The target is a universal stress protein from Nitrososphaerota.

Target sequence: MKQKTSPKILVAIDESEYSRRAFQYACMIALNKELPLQIVNVIEEHATVGRSILRELENSSKQILHKYQARAKLLGVASVSTVQSKGNPAEEILKIANIKNIDTVVVGSRGRYTTSKDILLGSNSYKLVHYSKCTVIVVR

Starting minibinder sequence: SDEDELEKVEKLVDALMKKFSIKEIIEIVKEAIKEVEKKVKKGGLPFFRRLKKLVKKFEKDKGKMSKEEIKAALLQLFYIIAFLISQQ

Predicted complex (target, then binder):
């Protein structure tokens, strides 16, 4: 072992059907490669400063991450961690992918708020494919 | 949007443990594995292989396990089974 740390599979979730499929695929990869899984949820920040609104968003994100972490462990993924981040989803995911020890990033083709049916990739997935330094898998 | 899948599986495990011995529950798991094996697709194979490994470990270790450990193991086995069934 060269650095004491294994690379991780990174998956981004946002409760959309696309992110659920991405999660299942990420678990499959993590099992096949015997690598840890890291699950990220990015809270999209506006200039929202209300204490109760921010607290609700943070709590909702925590609940989502806890739920998916439990599911991954039950599916047999041995090491599962979570990250909550705030900001622009693509930018936050890229920070993790390009700075951390990440083998592969797994994302859905579209996000929760993508409305166009003719667009193959949502804006976040497009940015990840273009700017990531590691393998990106986009799950349709 | 419906009842949490994990909650459904936990209710199933609780019901099975009330009604059946551990030996009988293992036979139920083995029957479910036979049915899943007939239909498992390539994307499900890693989960199916993990399931078979976990069942063998459970059979080996059950005599040394607490009731809480047994419930946790059964929850995992049935969760993977339900997951594989849902994959079509």
């Amino acid at each position: 072992m060269k650095q004491k740390t294994s690379p991780k599979i990174l998956v981004a979730i946002d409760e959309s059907e696309y992110s659920r499929r991405a999660f299942q695929y990420a678990c499959m990869i993590a099992l096949n490669k015997e690598l840890p899984l890291q699950i990220v949820n990015v809270i999209e920040e506006h200039a929202t400063v209300g204490r109760s609104i921010l607290r609700e968003l943070e709590n909702s994100s925590k609940q989502i991450l806890h739920k998916y972490q439990a599911r991954a462990k039950l599916l047999g993924v041995a090491s599962v961690s979570t990250v909550q981040s705030k900001g622009n989803p693509a930018e936050e995911i890229l920070k993790i992918a390009n700075i951390k020890n990440i083998d592969t990033v797994v994302v859905g083709s579209r996000g929760r708020y993508t409305t166009s049916k003719d667009i193959l990739l949502g804006s976040n997935s497009y940015k990840l494919v273009h700017y990531s330094k590691c393998t990106v898998i986009v799950v349709r | 949007s419906d009842e949490d899948e994990l909650e459904k599986v936990e209710k199933l495990v609780d019901a099975l443990m009330k009604k059946f011995s551990i030996k009988e529950i293992i036979e139920i798991v083995k029957e479910a594995i036979k049915e899943v094996e007939k239909k498992v697709k390539k994307g499900g194979l890693p989960f199916f292989r993990r399931l078979k490994k976990l069942v063998k470990k459970f059979e080996k270790d059950k005599g040394k396990m607490s009731k809480e450990e047994i419930k946790a193991a059964l929850l995992q086995l049935f969760y993977i089974i339900a997951f594989l069934i849902s994959q079509q």

All structures and all effects of sequence changes described here are computed predictions, not measurements.

Round 1 changes binder leucine 6 to aspartate and isoleucine 80 to leucine. Leu6, in helix 1, rests against target Leu74, and Ile80, in helix 4, against target Leu75. The pair is expected to weaken binding. Asp6 forms a salt bridge with target Arg71 and Leu80 still meets target Leu75, but binder Gln76 loses its hydrogen bond to the backbone of target Leu74. The new charge pairing may not repay the lost nonpolar contact, though either replacement could be responsible.

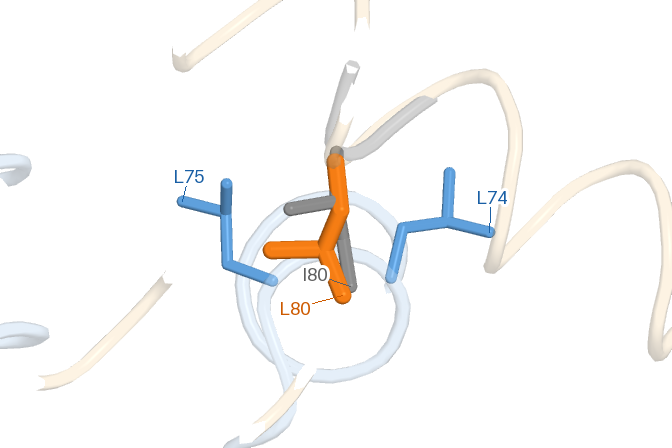
Isoleucine 80 to leucine beside target Leu74 and Leu75, with the old side chain in gray, the new one in orange and target residues in blue. Each close-up shows one of several predicted models, with close polar atoms joined by dashes; the text counts only contacts that most of the models share.

Round 2 returns to the starting design and changes arginine 49 to histidine in helix 3 and glutamine 87 to proline in helix 4. The old residues only graze target Asn32 and Gln24, respectively. What the pair does, in the prediction, is reduce binding. Neither new residue keeps a lasting contact. So little is lost that the cause may lie within the binder, perhaps in proline disturbing the end of its helix.

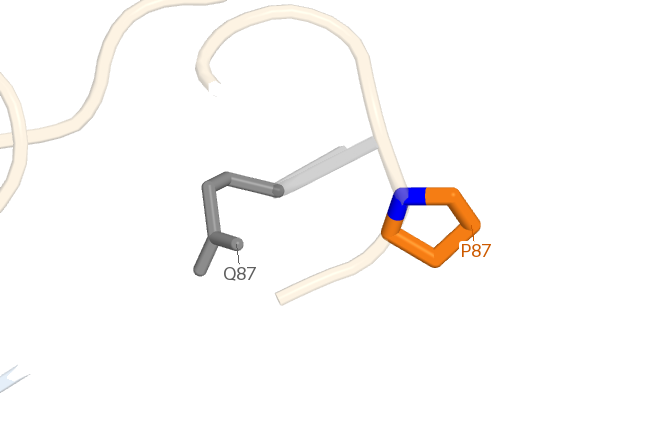
Glutamine 87 to proline, with the old binder laid onto the new pose and no target residue near enough to draw.

Round 3 changes binder arginine 49 to methionine and phenylalanine 83 to tyrosine. Arg49 brushes target Asn32, while Phe83, in helix 4, lies against target Gln24 and Leu75. The combination is predicted to be highly unfavorable for binding. The binder can no longer be placed reliably on the target. Tyrosine's hydroxyl may be hard to accommodate at a packed site, but its effect cannot be separated from the methionine's.

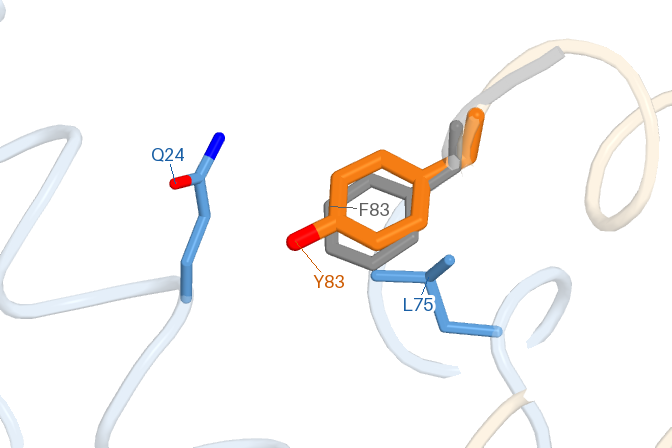
Phenylalanine 83 to tyrosine, with target Gln24 and Leu75.

Round 4 changes glutamate 5 to aspartate in binder helix 1, where Glu5 has no lasting contact with the target. This replacement is likely an improvement in predicted binding. Asp5 forms a salt bridge with target Arg71, and binder Leu6 now leans on that arginine too. The charge is unchanged, so the shorter side chain probably holds its carboxylate in a better position. This design becomes the baseline.

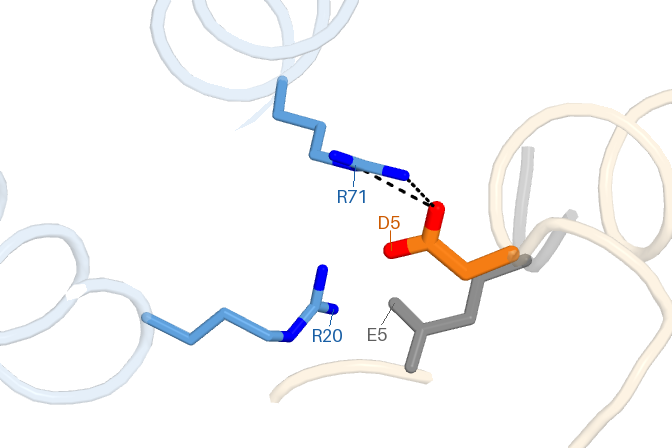
Glutamate 5 to aspartate, with target Arg20 and Arg71.

Round 5 changes binder phenylalanine 47 to leucine and leucine 75 to isoleucine. Phe47, in helix 3, nestles among target Cys27, Met28, Leu31 and Leu75, while the binder's own Leu75, in helix 4, skims target Leu74. With these replacements, the modelled complex seems more loosely bound than the baseline. Leu47 no longer reaches target Cys27 or Met28, and Ile75 makes no stable contact. New contacts elsewhere, including a hydrogen bond from the binder's Gly43 backbone to target Asn32, do not compensate. Leucine may be too small for the hydrophobic patch that the ring covers.

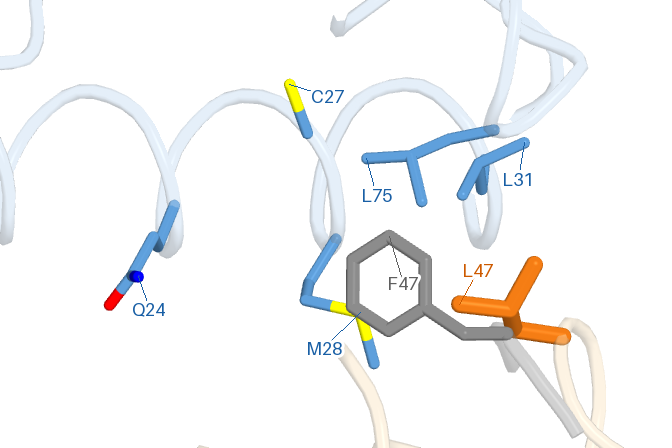
Phenylalanine 47 to leucine, with target Gln24, Cys27, Met28, Leu31 and Leu75.

Round 6 changes proline 46 to leucine in binder helix 3, where Pro46 touches target Met28, Leu31 and Asn32. At a glance, the replacement seems neutral for predicted binding. Leu46 keeps target Leu31 and Asn32 but gives up Met28. Binder Arg50 gains contact with target Leu31, while binder Gln76 loses its hydrogen bond to the target's Lys73 backbone. Gains and losses plausibly cancel, and the baseline keeps its proline.

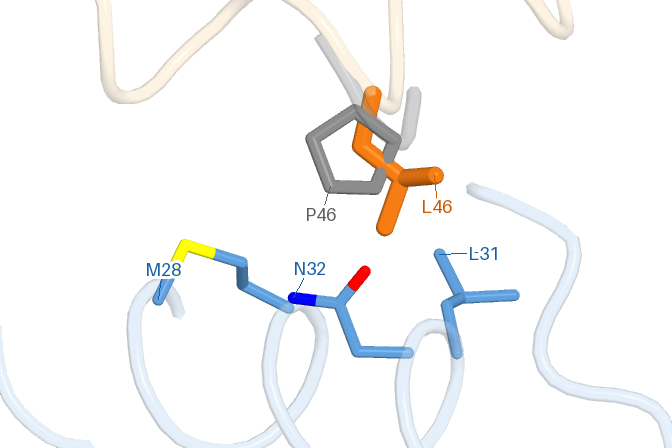
Proline 46 to leucine, with target Met28, Leu31 and Asn32.

Round 7 changes binder aspartate 4 to alanine and leucine 6 to phenylalanine. In the baseline, Asp4, in the loop before helix 1, forms a salt bridge with target Arg71, and Leu6 lies along target Lys67 and Arg71. The pair is expected to weaken binding. Ala4 has no steady partner, and Phe6 meets target Leu74 instead. Binder Glu3 picks up a salt bridge to target Arg71, but binder Asp5 and Tyr79 both lose hold of it. The baseline's arrangement around this arginine seems to matter more than simply having an acid nearby.

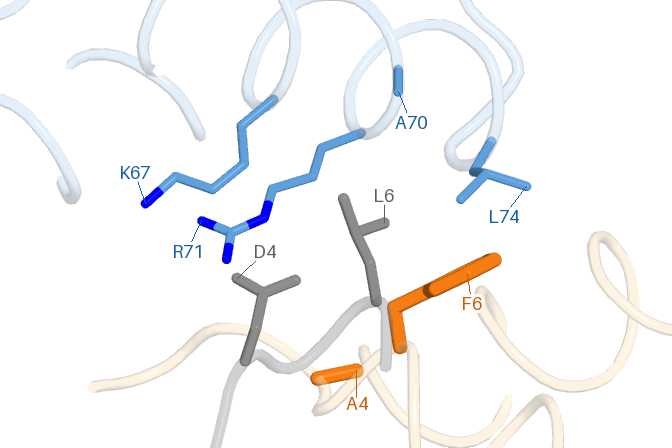
Leucine 6 to phenylalanine and aspartate 4 to alanine, with target Lys67, Ala70, Arg71 and Leu74.

Round 8 changes phenylalanine 47 to leucine and arginine 50 to lysine, both in binder helix 3. Phe47 covers target Cys27, Met28, Leu31 and Leu75, and Arg50 rests on Gly76 in a target loop. What these replacements do, basically, is sharply reduce predicted binding. Lys50 still reaches target Gly76, but Leu47 retains only target Leu31. An underfilled hydrophobic patch is a likely cause, and losing arginine's broad, flat tip may add to it.

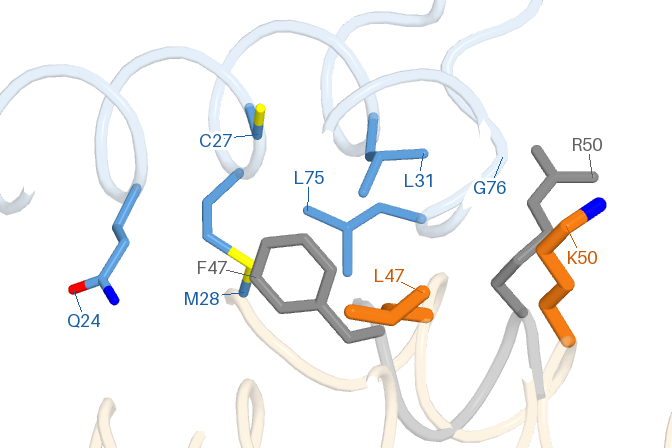
Phenylalanine 47 to leucine and arginine 50 to lysine, with target Gln24, Cys27, Met28, Leu31, Leu75 and Gly76.

Round 9 changes binder phenylalanine 83 to serine, at the site facing target Gln24 and Leu75. The replacement is computed to be strongly unfavorable for binding. Ser83 leaves target Gln24 and only just reaches target Leu75. Because it is the sole change, the loss can be assigned to this position: a small polar side chain apparently cannot stand in for the ring's broad nonpolar surface.

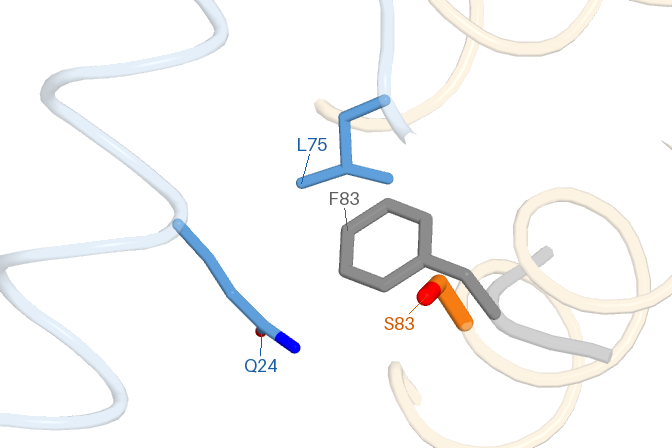
Phenylalanine 83 to serine, with target Gln24 and Leu75.

Round 10 changes leucine 75 to alanine and isoleucine 80 to alanine in binder helix 4. The leucine grazes target Leu74, and the isoleucine presses on target Leu75. The pair is likely a major setback for predicted binding. No dependable bound arrangement emerges. Trimming both side chains to methyl groups may remove interface packing, loosen the binder's own fold, or both.

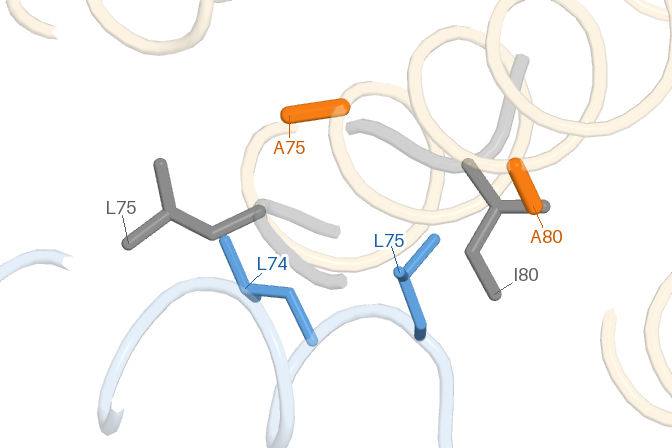
Binder isoleucine 80 to alanine and leucine 75 to alanine, with target Leu74 and Leu75.

Round 11 changes tyrosine 79 to aspartate in binder helix 4, where Tyr79 spans target Arg71, Leu74 and Leu75. With this replacement, the modelled complex seems far more loosely bound. The binder's position becomes uncertain, so no new contacts can be trusted. Although aspartate could in principle pair with the arginine, removing the ring and putting a charge beside the leucines probably costs much more.

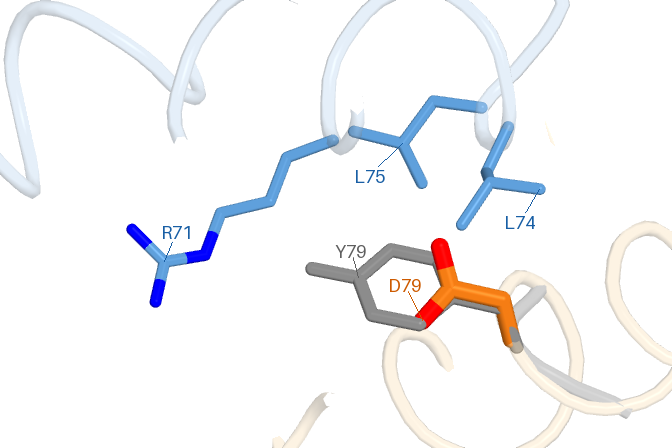
Tyrosine 79 to aspartate, with the variant laid onto the earlier design's pose beside target Arg71, Leu74 and Leu75.

Round 12 changes binder aspartate 5 to threonine and phenylalanine 47 to leucine. Asp5 pairs with target Arg71, and Phe47 sits among target Cys27, Met28, Leu31 and Leu75. In brief, the pair seems to hurt predicted binding badly. Uncharged Thr5 loses the salt bridge, binder Leu6 slips off target Arg71, and Leu47 again misses target Cys27 and Met28. Weakening separate parts of the interface at once may explain the size of the drop.

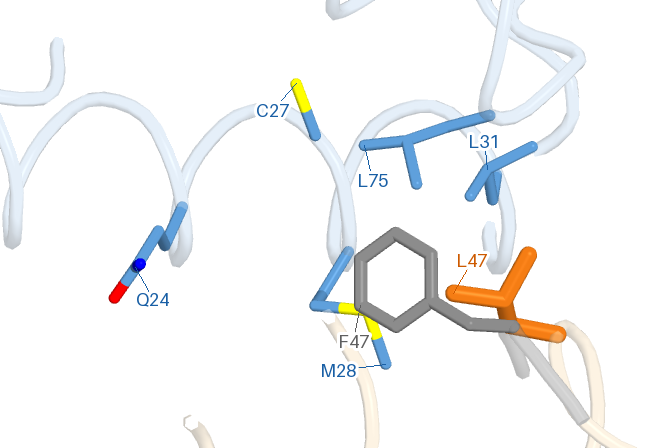
Phenylalanine 47 to leucine, beside target Gln24, Cys27, Met28, Leu31 and Leu75.

Round 13 changes glutamine 87 to glutamate near the binder's C terminus, where Gln87 lightly brushes target Gln24. The replacement is expected to leave binding about as is. Glu87 finds no lasting partner, which suggests that this side chain adds little to the interface. The baseline keeps its glutamine.

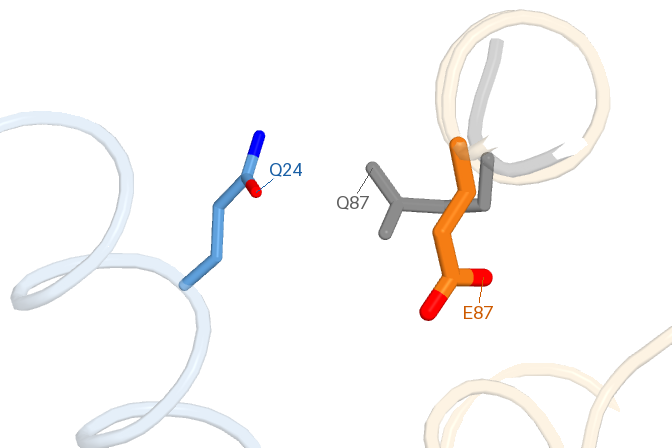
Glutamine 87 to glutamate, with target Gln24.

Round 14 changes binder proline 46 to asparagine and tyrosine 79 to glutamate. Pro46 meets target Met28, Leu31 and Asn32, and Tyr79 lies across target Arg71, Leu74 and Leu75. What the pair does, in the prediction, is greatly reduce binding. The binder has no well-defined placement. As with aspartate in round 11, an acid at position 79 probably suits the target's leucines poorly, though the polar asparagine may contribute.

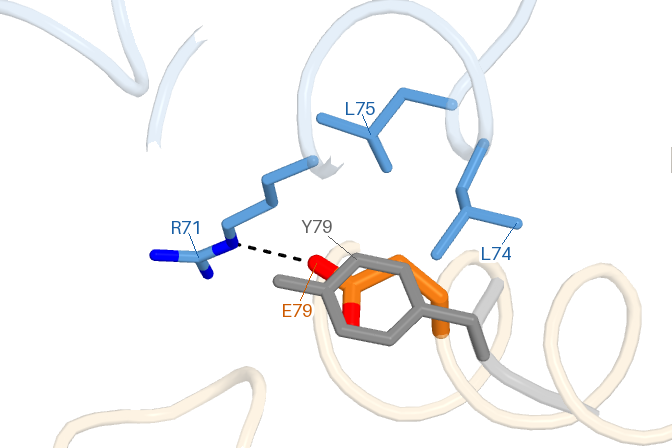
Tyrosine 79 to glutamate, with target Arg71, Leu74 and Leu75.

Round 15 changes binder tyrosine 79 to phenylalanine and phenylalanine 83 to leucine. Tyr79 contacts target Arg71, Leu74 and Leu75, and Phe83 contacts target Gln24 and Leu75. The combination is predicted to be very unfavorable for binding. Both new residues keep the same partners, so the local contacts do not explain the result. Elsewhere, binder Leu6 leaves target Arg71, binder Pro46 leaves target Leu31, and binder Gln76 loses its bond to the target's Lys73 backbone. The smaller side chains may subtly alter how the whole binder sits.

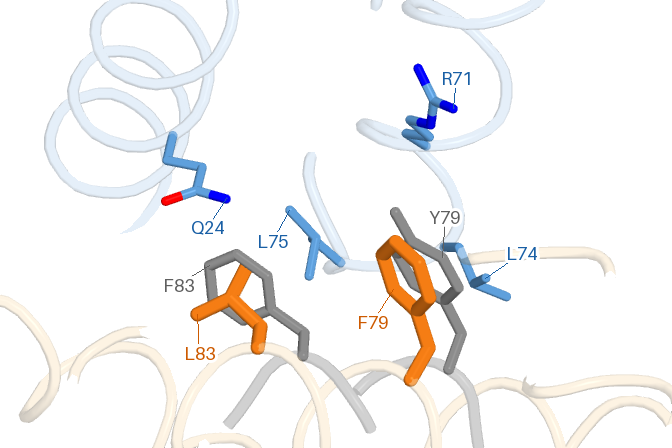
Tyrosine 79 to phenylalanine and phenylalanine 83 to leucine, with target Gln24, Arg71, Leu74 and Leu75.

Round 16 changes glycine 43 to glutamate and proline 46 to valine in binder helix 3. Gly43 hardly reaches target Met28, while Pro46 touches target Met28, Leu31 and Asn32. The pair is likely an improvement in predicted binding. Glu43 now lies against target Met28, presumably through the nonpolar stem of its side chain, and Val46 keeps the proline's partners. Glycine and proline both tend to destabilize helices, so a steadier helix may also help, but neither replacement can be credited alone. Both join the baseline.

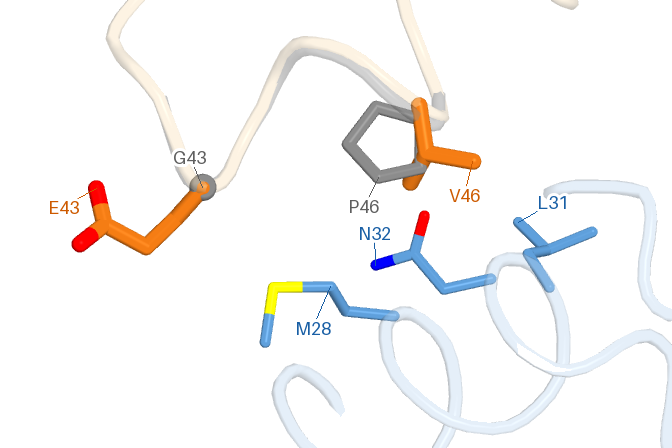
Proline 46 to valine and glycine 43 to glutamate, with target Met28, Leu31 and Asn32.

The best design overall carries glutamate 5 to aspartate, glycine 43 to glutamate and proline 46 to valine. It is predicted to bind far better than the starting design, and its interface is modelled with confidence.

Final minibinder sequence: SDEDDLEKVEKLVDALMKKFSIKEIIEIVKEAIKEVEKKVKKEGLVFFRRLKKLVKKFEKDKGKMSKEEIKAALLQLFYIIAFLISQQ

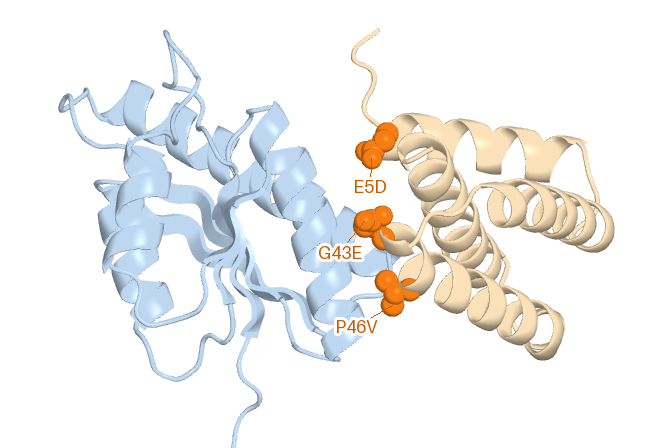
The whole final complex, with the target in pale blue, the binder in pale orange and the side chains that differ from the start as orange spheres.

Against this target, the predictions favor large aromatic side chains over the hydrophobic surface formed by target Cys27, Met28, Leu31, Leu74 and Leu75. Binder Phe47, Tyr79 and Phe83 fill that role, with Ile80 packing alongside. The evidence is most direct for positions 79 and 83, each changed alone, while every variant with leucine at 47 also carries another replacement. Nearby, binder Gln76 hydrogen bonds to the backbone of target Leu74, and binder Arg50 rests on target Gly76.

Around this core, the predictions favor short acidic side chains at binder positions 4 and 5 to pair with target Arg71, with binder Leu6 lying along target Lys67 and Arg71. Facing target Met28, Leu31 and Asn32, they favor binder Glu43 together with Val46, although position 46 also tolerates proline or leucine. They argue against acids at binder position 79, smaller side chains at 47 or 83, and disruption of the contacts around target Arg71. They also disfavor alanine at both binder positions 75 and 80 and, less certainly, tyrosine at 83 or proline at 87, each seen only alongside another change.